Researcher: The antibody Fv covers a stretch of strands and adjoining loops on YcfA, a predicted bacterial RNA-binding protein of the HicA-like family. What holds it there?

The target is: MNYREITRKLMALGCDELPRRGGGSHRKWFNPITQRVTSLPDWGSRDLKPGTIRAAMRQLGIEWKAFENLSKKQPMDEAKGTNPPCKSPPE

The starting design is: VH: EVQLQESGPSLVKPSQTLSLTCSVTGVSITSGYWNWIRKFPGNKFEYMGYIDLDGDTFYNPSLKSRISFTRDTSKNQFYLKLNSVTTEDTATYYCAIVHGRIWGAGTTVTVSS VL: DVVMTQSPVSLPVSLGDQASISCRSSQSLLYDNGETYLHWFLQKPGQSPKLLIYKVSNLASGVPDRFSGSGSGTDFTFKISRVEAEDLGVYFCFQTLSGPYTFGGGTKLEIK

Folding the sequences together gives this model.
């Protein structure tokens, strides 16, 4: 699963990307339900290691099953900057 | 629930160092993105910078030579130091999480001789 | 630095009126992910700031739907459909696209 695929799922869960400040490859993501932040490497089309993805979900407070069970449906790029509600399961 | 609370002196003399503490409850500071913001008299806010989940810092360039942030993960606190203060540093100082979603109560600091 | 210009400075209203506040940025606040990083918060006297709207139009948790935000690029609008007494205070726009993050000058909402 590459960065784009992971972050589509995060957006569907209502998580927010924090804009990059420098030219580094890592992007910050925020879960407004848990108030937690994680750092994800943006390796373009290259897959991230499963352990890296699982660690990011734990750090955001997202249950692995909630992340794993998400539809593969792409975010609507025509959306006017409206985020879907964050749907992370409680706990 | 996540809560933030500022603490420190209410009065500091010019040329001294202002030191403030933000105490965090409800989430570990190693999981968050921690900001300092101040409000001057006259409803003027200034973003001072952040310390992130990895302990990396950003400082507003206008303050860069005078400011530093640190944290103590065992106390779940993060800190502001502002060196060489002047009366222009008189403000209410806030800690806040990402995008100002949660703010502390604020602490008013007066710089006066 | 991104300059945030907010108007009006003071907005006297009667209870039940609509209120409208403008915010303009010196640069686009659109990021490469398609999101726009412009937010609105309220500070009541003696209280800490409270986030109302994030990323242009999203209501923060617990914020009544009489509050709304709109706009794109550099021009943004915040509205209250029916002003209530609890809405009085100073409203600010705030951008988090480009460091240092910057704030509008505030709009004081007050009863006539």
């Amino acid at each position: 699963m590459n960065y784009r695929e992971i972050t589509r799922k995060l957006m569907a869960l209502g998580c927010d990307e924090l804009p990059r400040r420098g030219g580094g490859s890592h992007r910050k993501w925020f879960n407004p339900i848990t108030q937690r932040v994680t750092s994800l490497p943006d390796w373009g089309s290259r897959d991230l290691k499963p352990g890296t993805i699982r660690a990011a979900m734990r750090q955001l407070g997202i249950e692995w099953k909630a992340f794993e069970n998400l539809s593969k449906k792409q975010p609507m790029d025509e959306a006017k900057g409206t985020n879907p509600p964050c749907k992370s399961p409680p706990e | 629930e996540v809560q933030l609370q500022e603490s420190g002196p209410s009065l500091v003399k010019p040329s001294q160092t202002l030191s403030l503490t933000c105490s965090v409850t409800g989430v570990s500071i190693t999981s968050g993105y921690w900001n300092w913001i101040r409000k001057f008299p006259g409803n003027k806010f200034e973003y001072m910078g952040y310390i992130d989940l990895d302990g990396d810092t950003f400082y507003n360039p206008s303050l860069k030579s005078r400011i530093s942030f640190t944290r103590d993960t065992s106390k779940n606190q993060f800190y502001l130091k502002l060196n060489s203060v002047t009366t222009e540093d008189t403000a209410t100082y806030y800690c806040a999480i990402v995008h100002g979603r949660i703010w502390g109560a604020g602490t008013t600091v007066t710089v006066s001789s | 630095d991104v300059v945030m210009t907010q108007s009006p400075v003071s907005l006297p209203v009667s209870l039940g009126d609509q209120a409208s506040i403008s915010c303009r940025s010196s640069q686009s606040l659109l990021y490469d992910n398609g999101e726009t990083y412009l937010h609105w918060f309220l500070q009541k006297p003696g209280q800490s700031p409270k986030l109302l709207i994030y990323k242009v139009s999203n209501l923060a948790s617990g914020v009544p739907d009489r509050f709304s935000g709109s706009g794109s690029g550099t021009d943004f609008t915040f509205k209250i459909s029916r002003v209530e007494a609890e809405d009085l205070g100073v409203y600010f726009c705030f951008q988090t696209l480009s460091g240092p993050y910057t704030f509008g000058g505030g709009t004081k909402l007050e009863i006539k």

Modeller: All structures and outcomes here are computed, and none has been tested experimentally. Numbering is sequential along each chain; H: and L: mark the binder's heavy and light chains, and unprefixed residues are the target's.

The heavy chain lies against the strands, with H:Ser31 hydrogen-bonded backbone to backbone with Val37 and H:Asp52 pairing with Lys28. Light-chain tyrosines rest on the loop around Glu17 and Pro19. Each variant is compared with the parent, the best design so far.

Researcher: What does H:R101H/L:G99E do?

Modeller: It is predicted to improve binding and becomes the parent. In CDR-H3, histidine keeps arginine's contact with Phe30 but gives up its salt bridge to Asp16. L:Glu99, like the glycine, only grazes Arg21. Elsewhere, H:Val27 meets Arg36 and H:Thr30 hydrogen-bonds to Gln59, while some packing is lost, so the contacts offer no clear explanation.

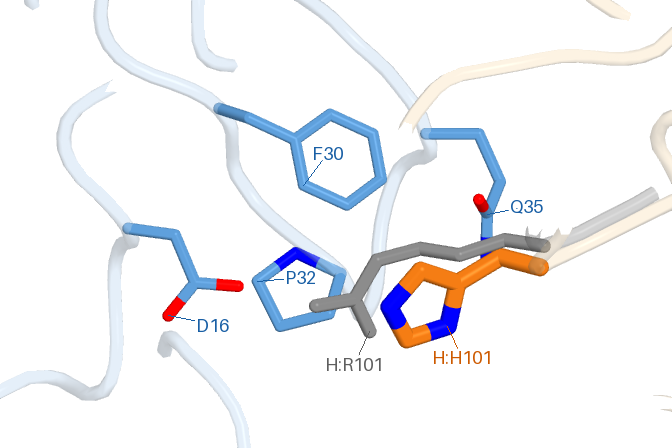
H:R101H near Asp16 and Phe30, with the old side chain gray, the new one orange and target residues blue. Throughout, dashed lines are the polar contacts of just the one model drawn; only those that persist from model to model count as bonds in the text.

Researcher: And H:L53S/L:T96F?

Modeller: The predicted effect is negative. H:Leu53 in CDR-H2 lies against Lys28, Val37 and Thr38, a patch the small serine hardly reaches. L:Phe96 adds packing on Pro19, apparently without compensating.

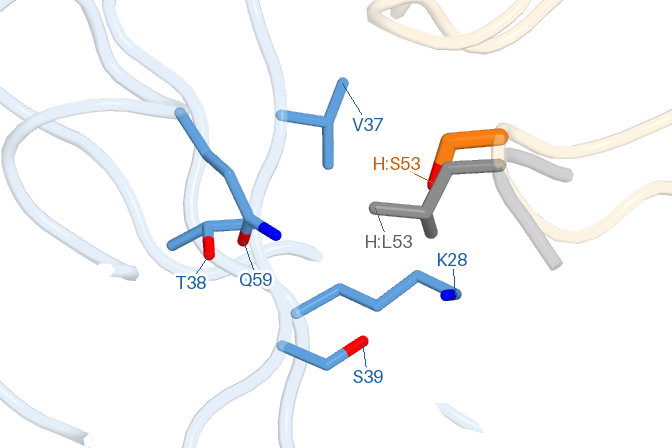
H:L53S beside Lys28, Val37 and Thr38.

Researcher: How about H:S31P/H:Y33R in CDR-H1?

Modeller: This variant underperforms in silico. Proline preserves the backbone bond to Val37, and arginine still touches Leu18 as the tyrosine does. However, it brings a positive charge close to Lys28, and repulsion is a plausible cost.

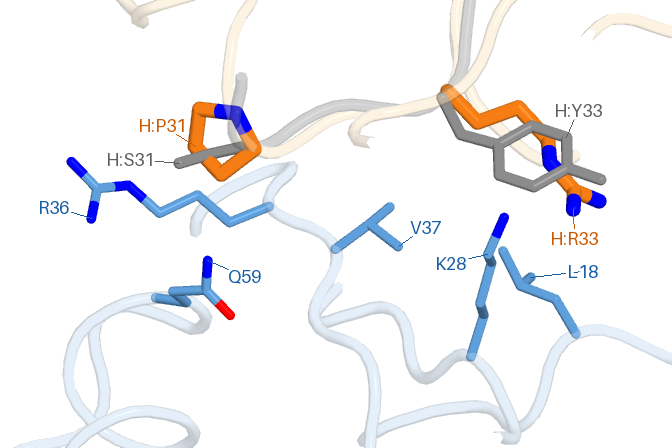
H:S31P/H:Y33R with Leu18, Lys28, Arg36 and Val37.

Researcher: What happens with H:S31T/H:H101D/L:Y31H?

Modeller: It is expected to be a much weaker binder. H:Thr31 and H:Asp101 keep their predecessors' contacts. In CDR-L1, histidine stays on Pro19 but lacks tyrosine's hydrogen bond to the Arg20 backbone. That may contribute, as may placing a carboxylate against Phe30.

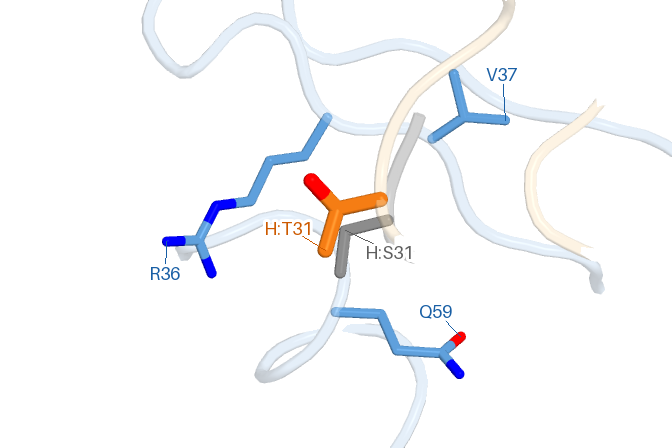
H:S31T next to Arg36 and Val37.

Researcher: What about H:S31W/H:I102N/L:Y31R?

Modeller: These swaps are predicted to impair binding severely. Tryptophan extends to Gln59, and H:Asn102 replaces packing on Gln35 with a hydrogen bond. L:Arg31 forms a salt bridge to Glu17 and bonds to the loop backbone, but leaves Pro19 and approaches the positive Arg20. The new polar contacts seem a poor substitute for the lost packing.

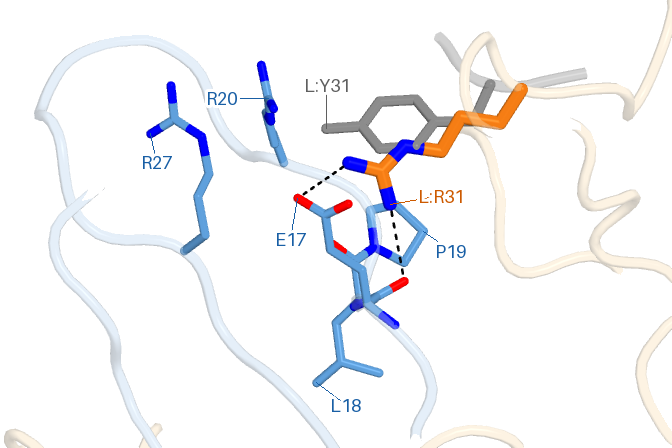
L:Y31R among Glu17, Leu18, Pro19 and Arg20.

Researcher: How does H:H101D/L:E35N/L:E99G fare?

Modeller: It underperforms in silico. Aspartate still touches Phe30, L:Asn35 loses a marginal contact with Met11, and L:Gly99 stays at the fringe of Arg21. Such small changes explain little, though an acid may suit the Phe30 ring less well than histidine does.

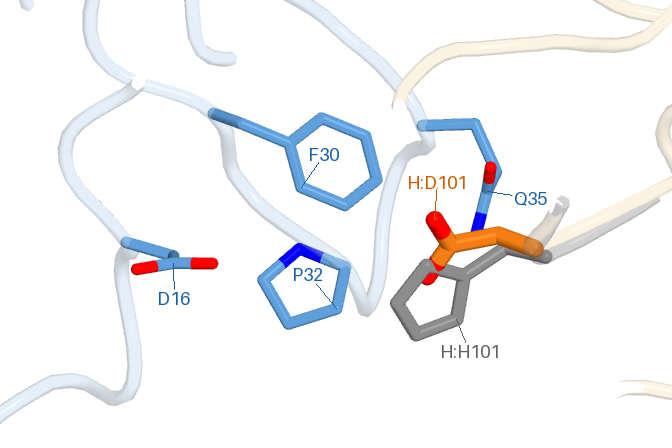
H:H101D near Asp16 and Phe30.

Researcher: And H:S31E/H:L53S/L:Y54N?

Modeller: Predicted binding is essentially unchanged, so the parent stays. H:Glu31 adds a salt bridge to Arg36, and framework L:Asn54 hydrogen-bonds to Asp16, which the tyrosine only brushes. H:Ser53 again gives up leucine's packing, so gains and losses may cancel.

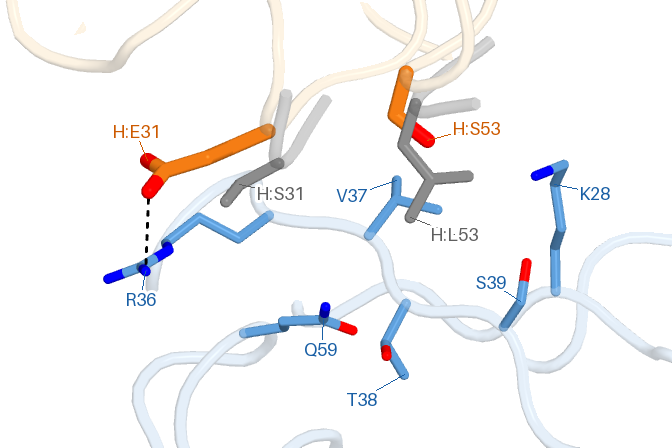
H:S31E/H:L53S with Lys28, Arg36, Val37 and Thr38.

Researcher: What comes of L:L29V/L:Y31D/L:A60F?

Modeller: The predicted effect is strongly negative, and the binder shifts on the target. L:Asp31 keeps the bond to the Arg20 backbone but loses Pro19, suggesting that this bond alone is insufficient. Neither residue at L:29 makes lasting target contact, and L:Phe60 only skims Pro32 and Gln35.

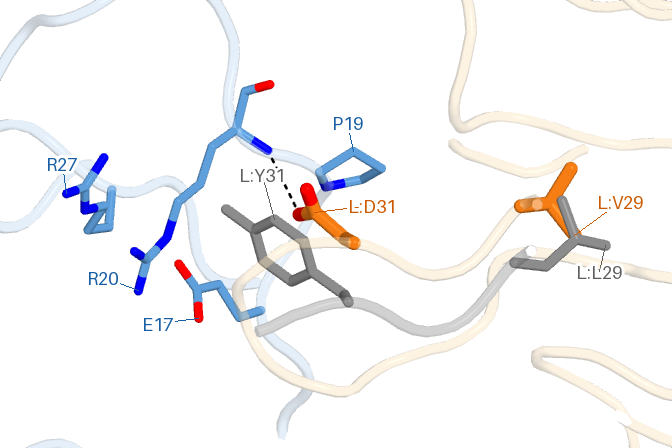
L:Y31D/L:L29V with Glu17, Pro19 and Arg20.

Researcher: What does H:V27I/H:I102F/L:Y31M give?

Modeller: A weaker binder is expected. H:Ile27 reaches Gln35 as well as Arg36, and H:Phe102 stays on Gln35. L:Met31 lies against Glu17 and Pro19 without bonding to Arg20, so it may replace tyrosine's nonpolar surface only in part.

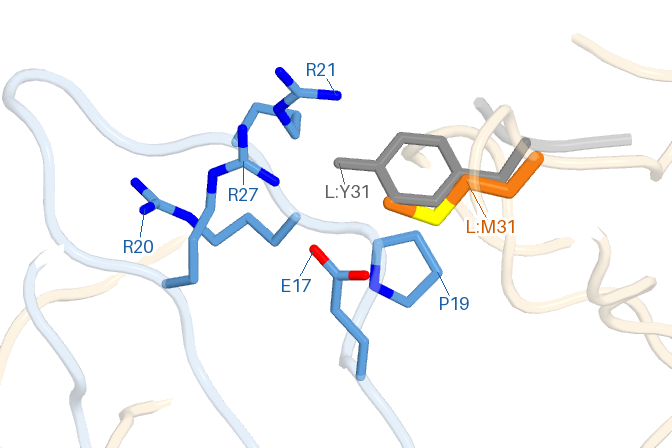
L:Y31M beside Glu17, Pro19 and Arg20.

Researcher: And H:I102H/L:Y31I?

Modeller: This pair underperforms badly in silico. Histidine retains the Gln35 contact, but the shorter, branched L:Ile31 has no lasting hold on the target, and L:Leu97 also leaves Pro19. Uncovering that proline is a likely cost.

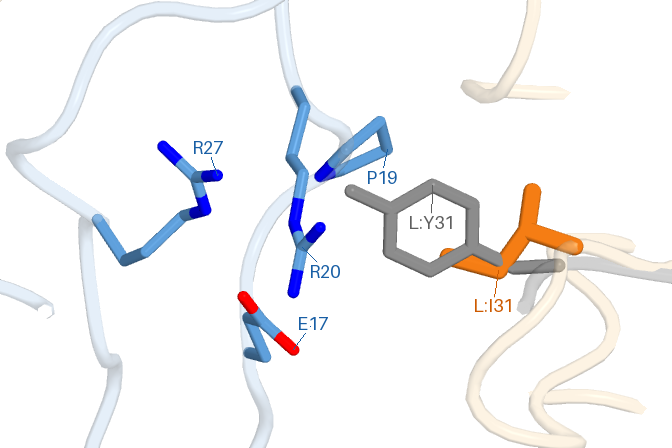
L:Y31I with Glu17, Pro19 and Arg20.

Researcher: What about H:L53D/H:V98A/L:E35N?

Modeller: The predicted effect is positive, and this becomes the parent. H:Asp53 turns leucine's packing on Lys28 into a salt bridge while still touching Val37. H:Ala98 keeps Phe30 but releases Leu18, which H:His99 picks up, and L:Asn35 drops the faint Met11 contact. H:Asp52 gains a salt bridge to Arg20 and L:Asp32 one to Arg27, although L:Tyr31 loses its bond to the Arg20 backbone. Better charge pairing is a plausible reason, but no swap is isolated.

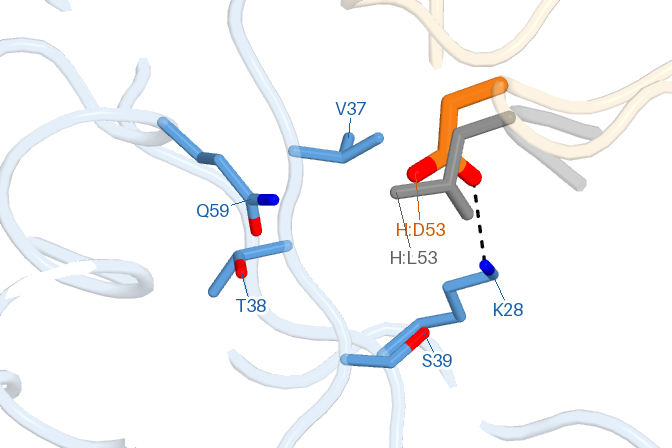
H:L53D beside Lys28 and Val37.

Researcher: How does H:D56G/H:I97L/L:Y31K compare?

Modeller: It is predicted to impair binding greatly, and its placement is too uncertain to describe new contacts. The swaps remove the acid paired with Arg20, reshape a side chain against Gln35 and take the ring off Pro19. Any of these could matter.

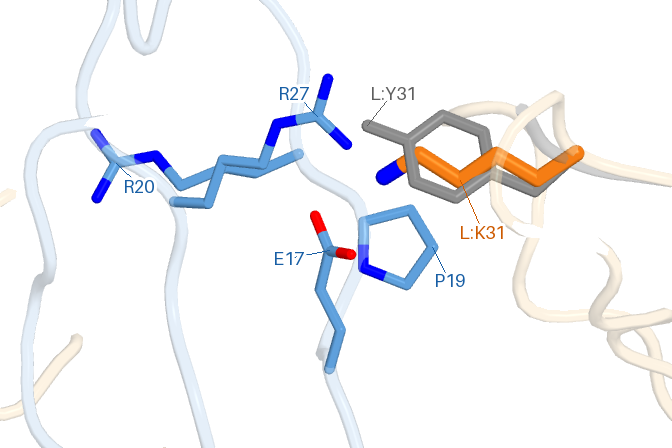
L:Y31K near Pro19 and Arg20, with the variant laid onto the parent's pose.

Researcher: And H:V27D/H:H101Q/L:Y37D?

Modeller: A far weaker binder is expected, again without a reliable binding position. In the parent, H:Val27 touches Arg36, H:His101 touches Phe30, and L:Tyr37 covers Glu17 and Pro19 while bonding to the Glu17 backbone. Aspartate at L:37 would probably fall short and could repel Glu17.

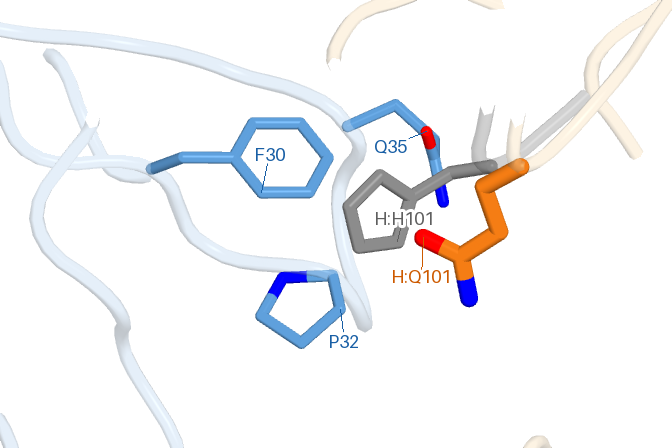
H:H101Q near Phe30 and Gln35, with the variant superimposed on the parent's pose.

Researcher: What is the effect of H:D53F/L:T96Y?

Modeller: The predicted effect is negative. Phenylalanine spreads over Lys28, Val37, Thr38 and Ser39, and L:Tyr96 gains packing on Pro19 as L:Leu97 loses it. But the salt bridges from H:Asp53 to Lys28 and H:Asp52 to Arg20 disappear. Despite a new one from H:Asp56 to Arg21, bulk seems less useful here than charge.

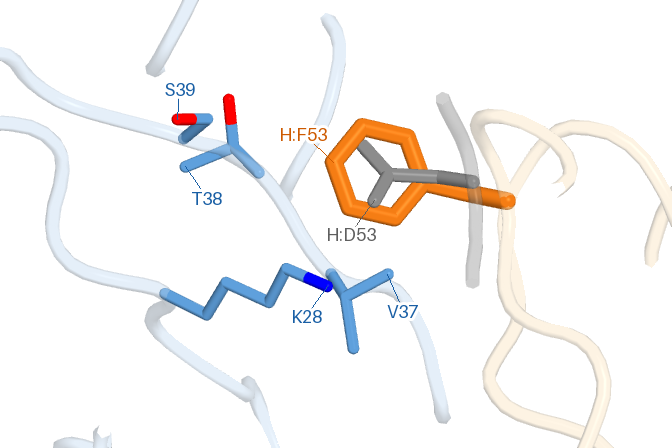
H:D53F with Lys28, Val37, Thr38 and Ser39.

Researcher: What about H:Y33I/H:D53L/L:Y37V?

Modeller: It underperforms by a wide margin in silico. H:Ile33 touches Val37 instead of Leu18. Leucine restores the earlier packing at H:53, but both H:53 and H:Asp54 lose their salt bridges to Lys28. L:Val37 keeps Pro19 while losing Glu17 and its backbone bond. Both the acidic cluster and the tyrosine contacts suffer, which may explain the size of the drop.

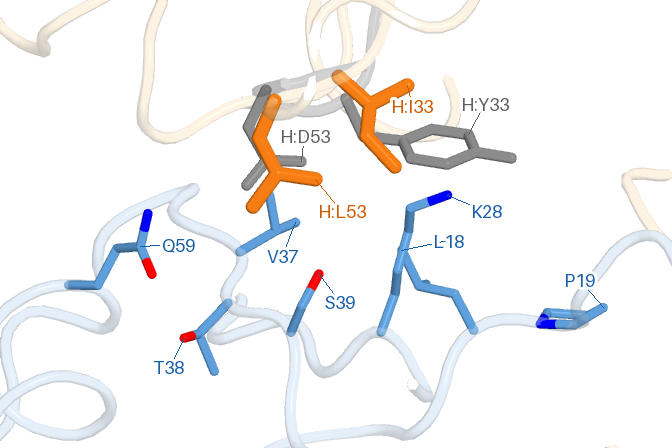
H:D53L/H:Y33I with Leu18, Lys28, Val37 and Thr38.

Researcher: And H:V27L/H:I97V/L:L97I?

Modeller: This variant is expected to be a stronger binder and becomes the parent. The longer H:Leu27 spans Gln35 and Arg36, while H:97 moves its contact from Gln35 to Phe30. L:Ile97 loosens on Pro19, but H:Tyr33 gains packing on Lys28, H:Ala98 on Leu18 and L:Glu99 on Arg20. These conservative swaps may let the surfaces settle together more closely.

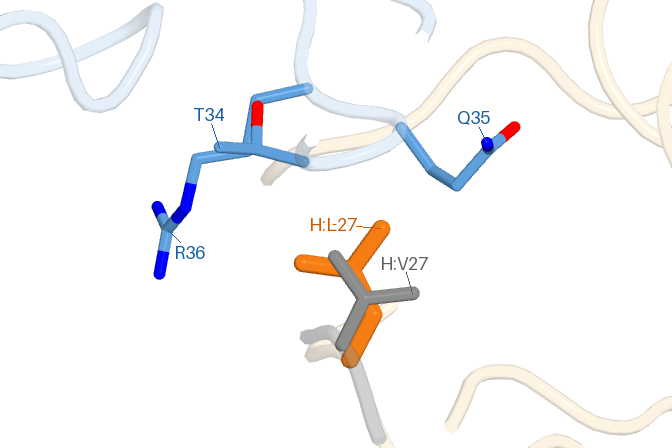
H:V27L beside Gln35 and Arg36.

Researcher: Which design is best overall?

Modeller: That one, carrying H:V27L/H:L53D/H:I97V/H:V98A/H:R101H and L:E35N/L:L97I/L:G99E. It far outperforms the starting design in silico, and its interface is modelled with confidence.

Its sequence is: VH: EVQLQESGPSLVKPSQTLSLTCSVTGLSITSGYWNWIRKFPGNKFEYMGYIDDDGDTFYNPSLKSRISFTRDTSKNQFYLKLNSVTTEDTATYYCAVAHGHIWGAGTTVTVSS VL: DVVMTQSPVSLPVSLGDQASISCRSSQSLLYDNGNTYLHWFLQKPGQSPKLLIYKVSNLASGVPDRFSGSGSGTDFTFKISRVEAEDLGVYFCFQTISEPYTFGGGTKLEIK

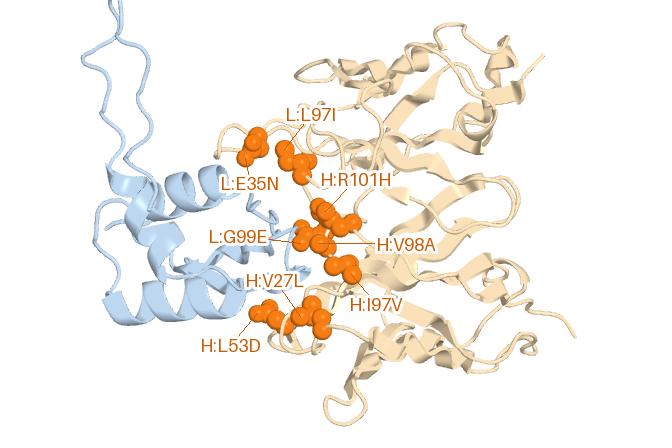
The final complex, with the target pale blue, the binder pale orange and side chains that differ from the start as orange spheres.

Researcher: So what does this target want from a binder?

Modeller: The predictions favor acidic residues at H:52, H:53 and H:54 around Lys28, with H:Asp52 also reaching Arg20. They favor tyrosines at L:31 and L:37 over Glu17 and Pro19; every variant replacing either is predicted to bind more weakly, though always alongside other swaps.

Leu18 and Phe30 suit compact nonpolar residues and rings, supplied by H:Val97, H:Ala98, H:His99, H:His101 and H:Tyr33. Gln35 and Arg36 take aliphatic packing, with H:Leu27 spanning both and H:Ile102 on Gln35. The backbone bond from H:31 to Val37 survives several side chains, and at the edges L:Lys55 pairs with Asp16 and L:Asp32 with Arg27.

The predictions argue against positive charge near Lys28, an acid against Phe30, trading H:Asp53 for hydrophobic bulk, and giving up the light-chain tyrosines, even for new polar contacts.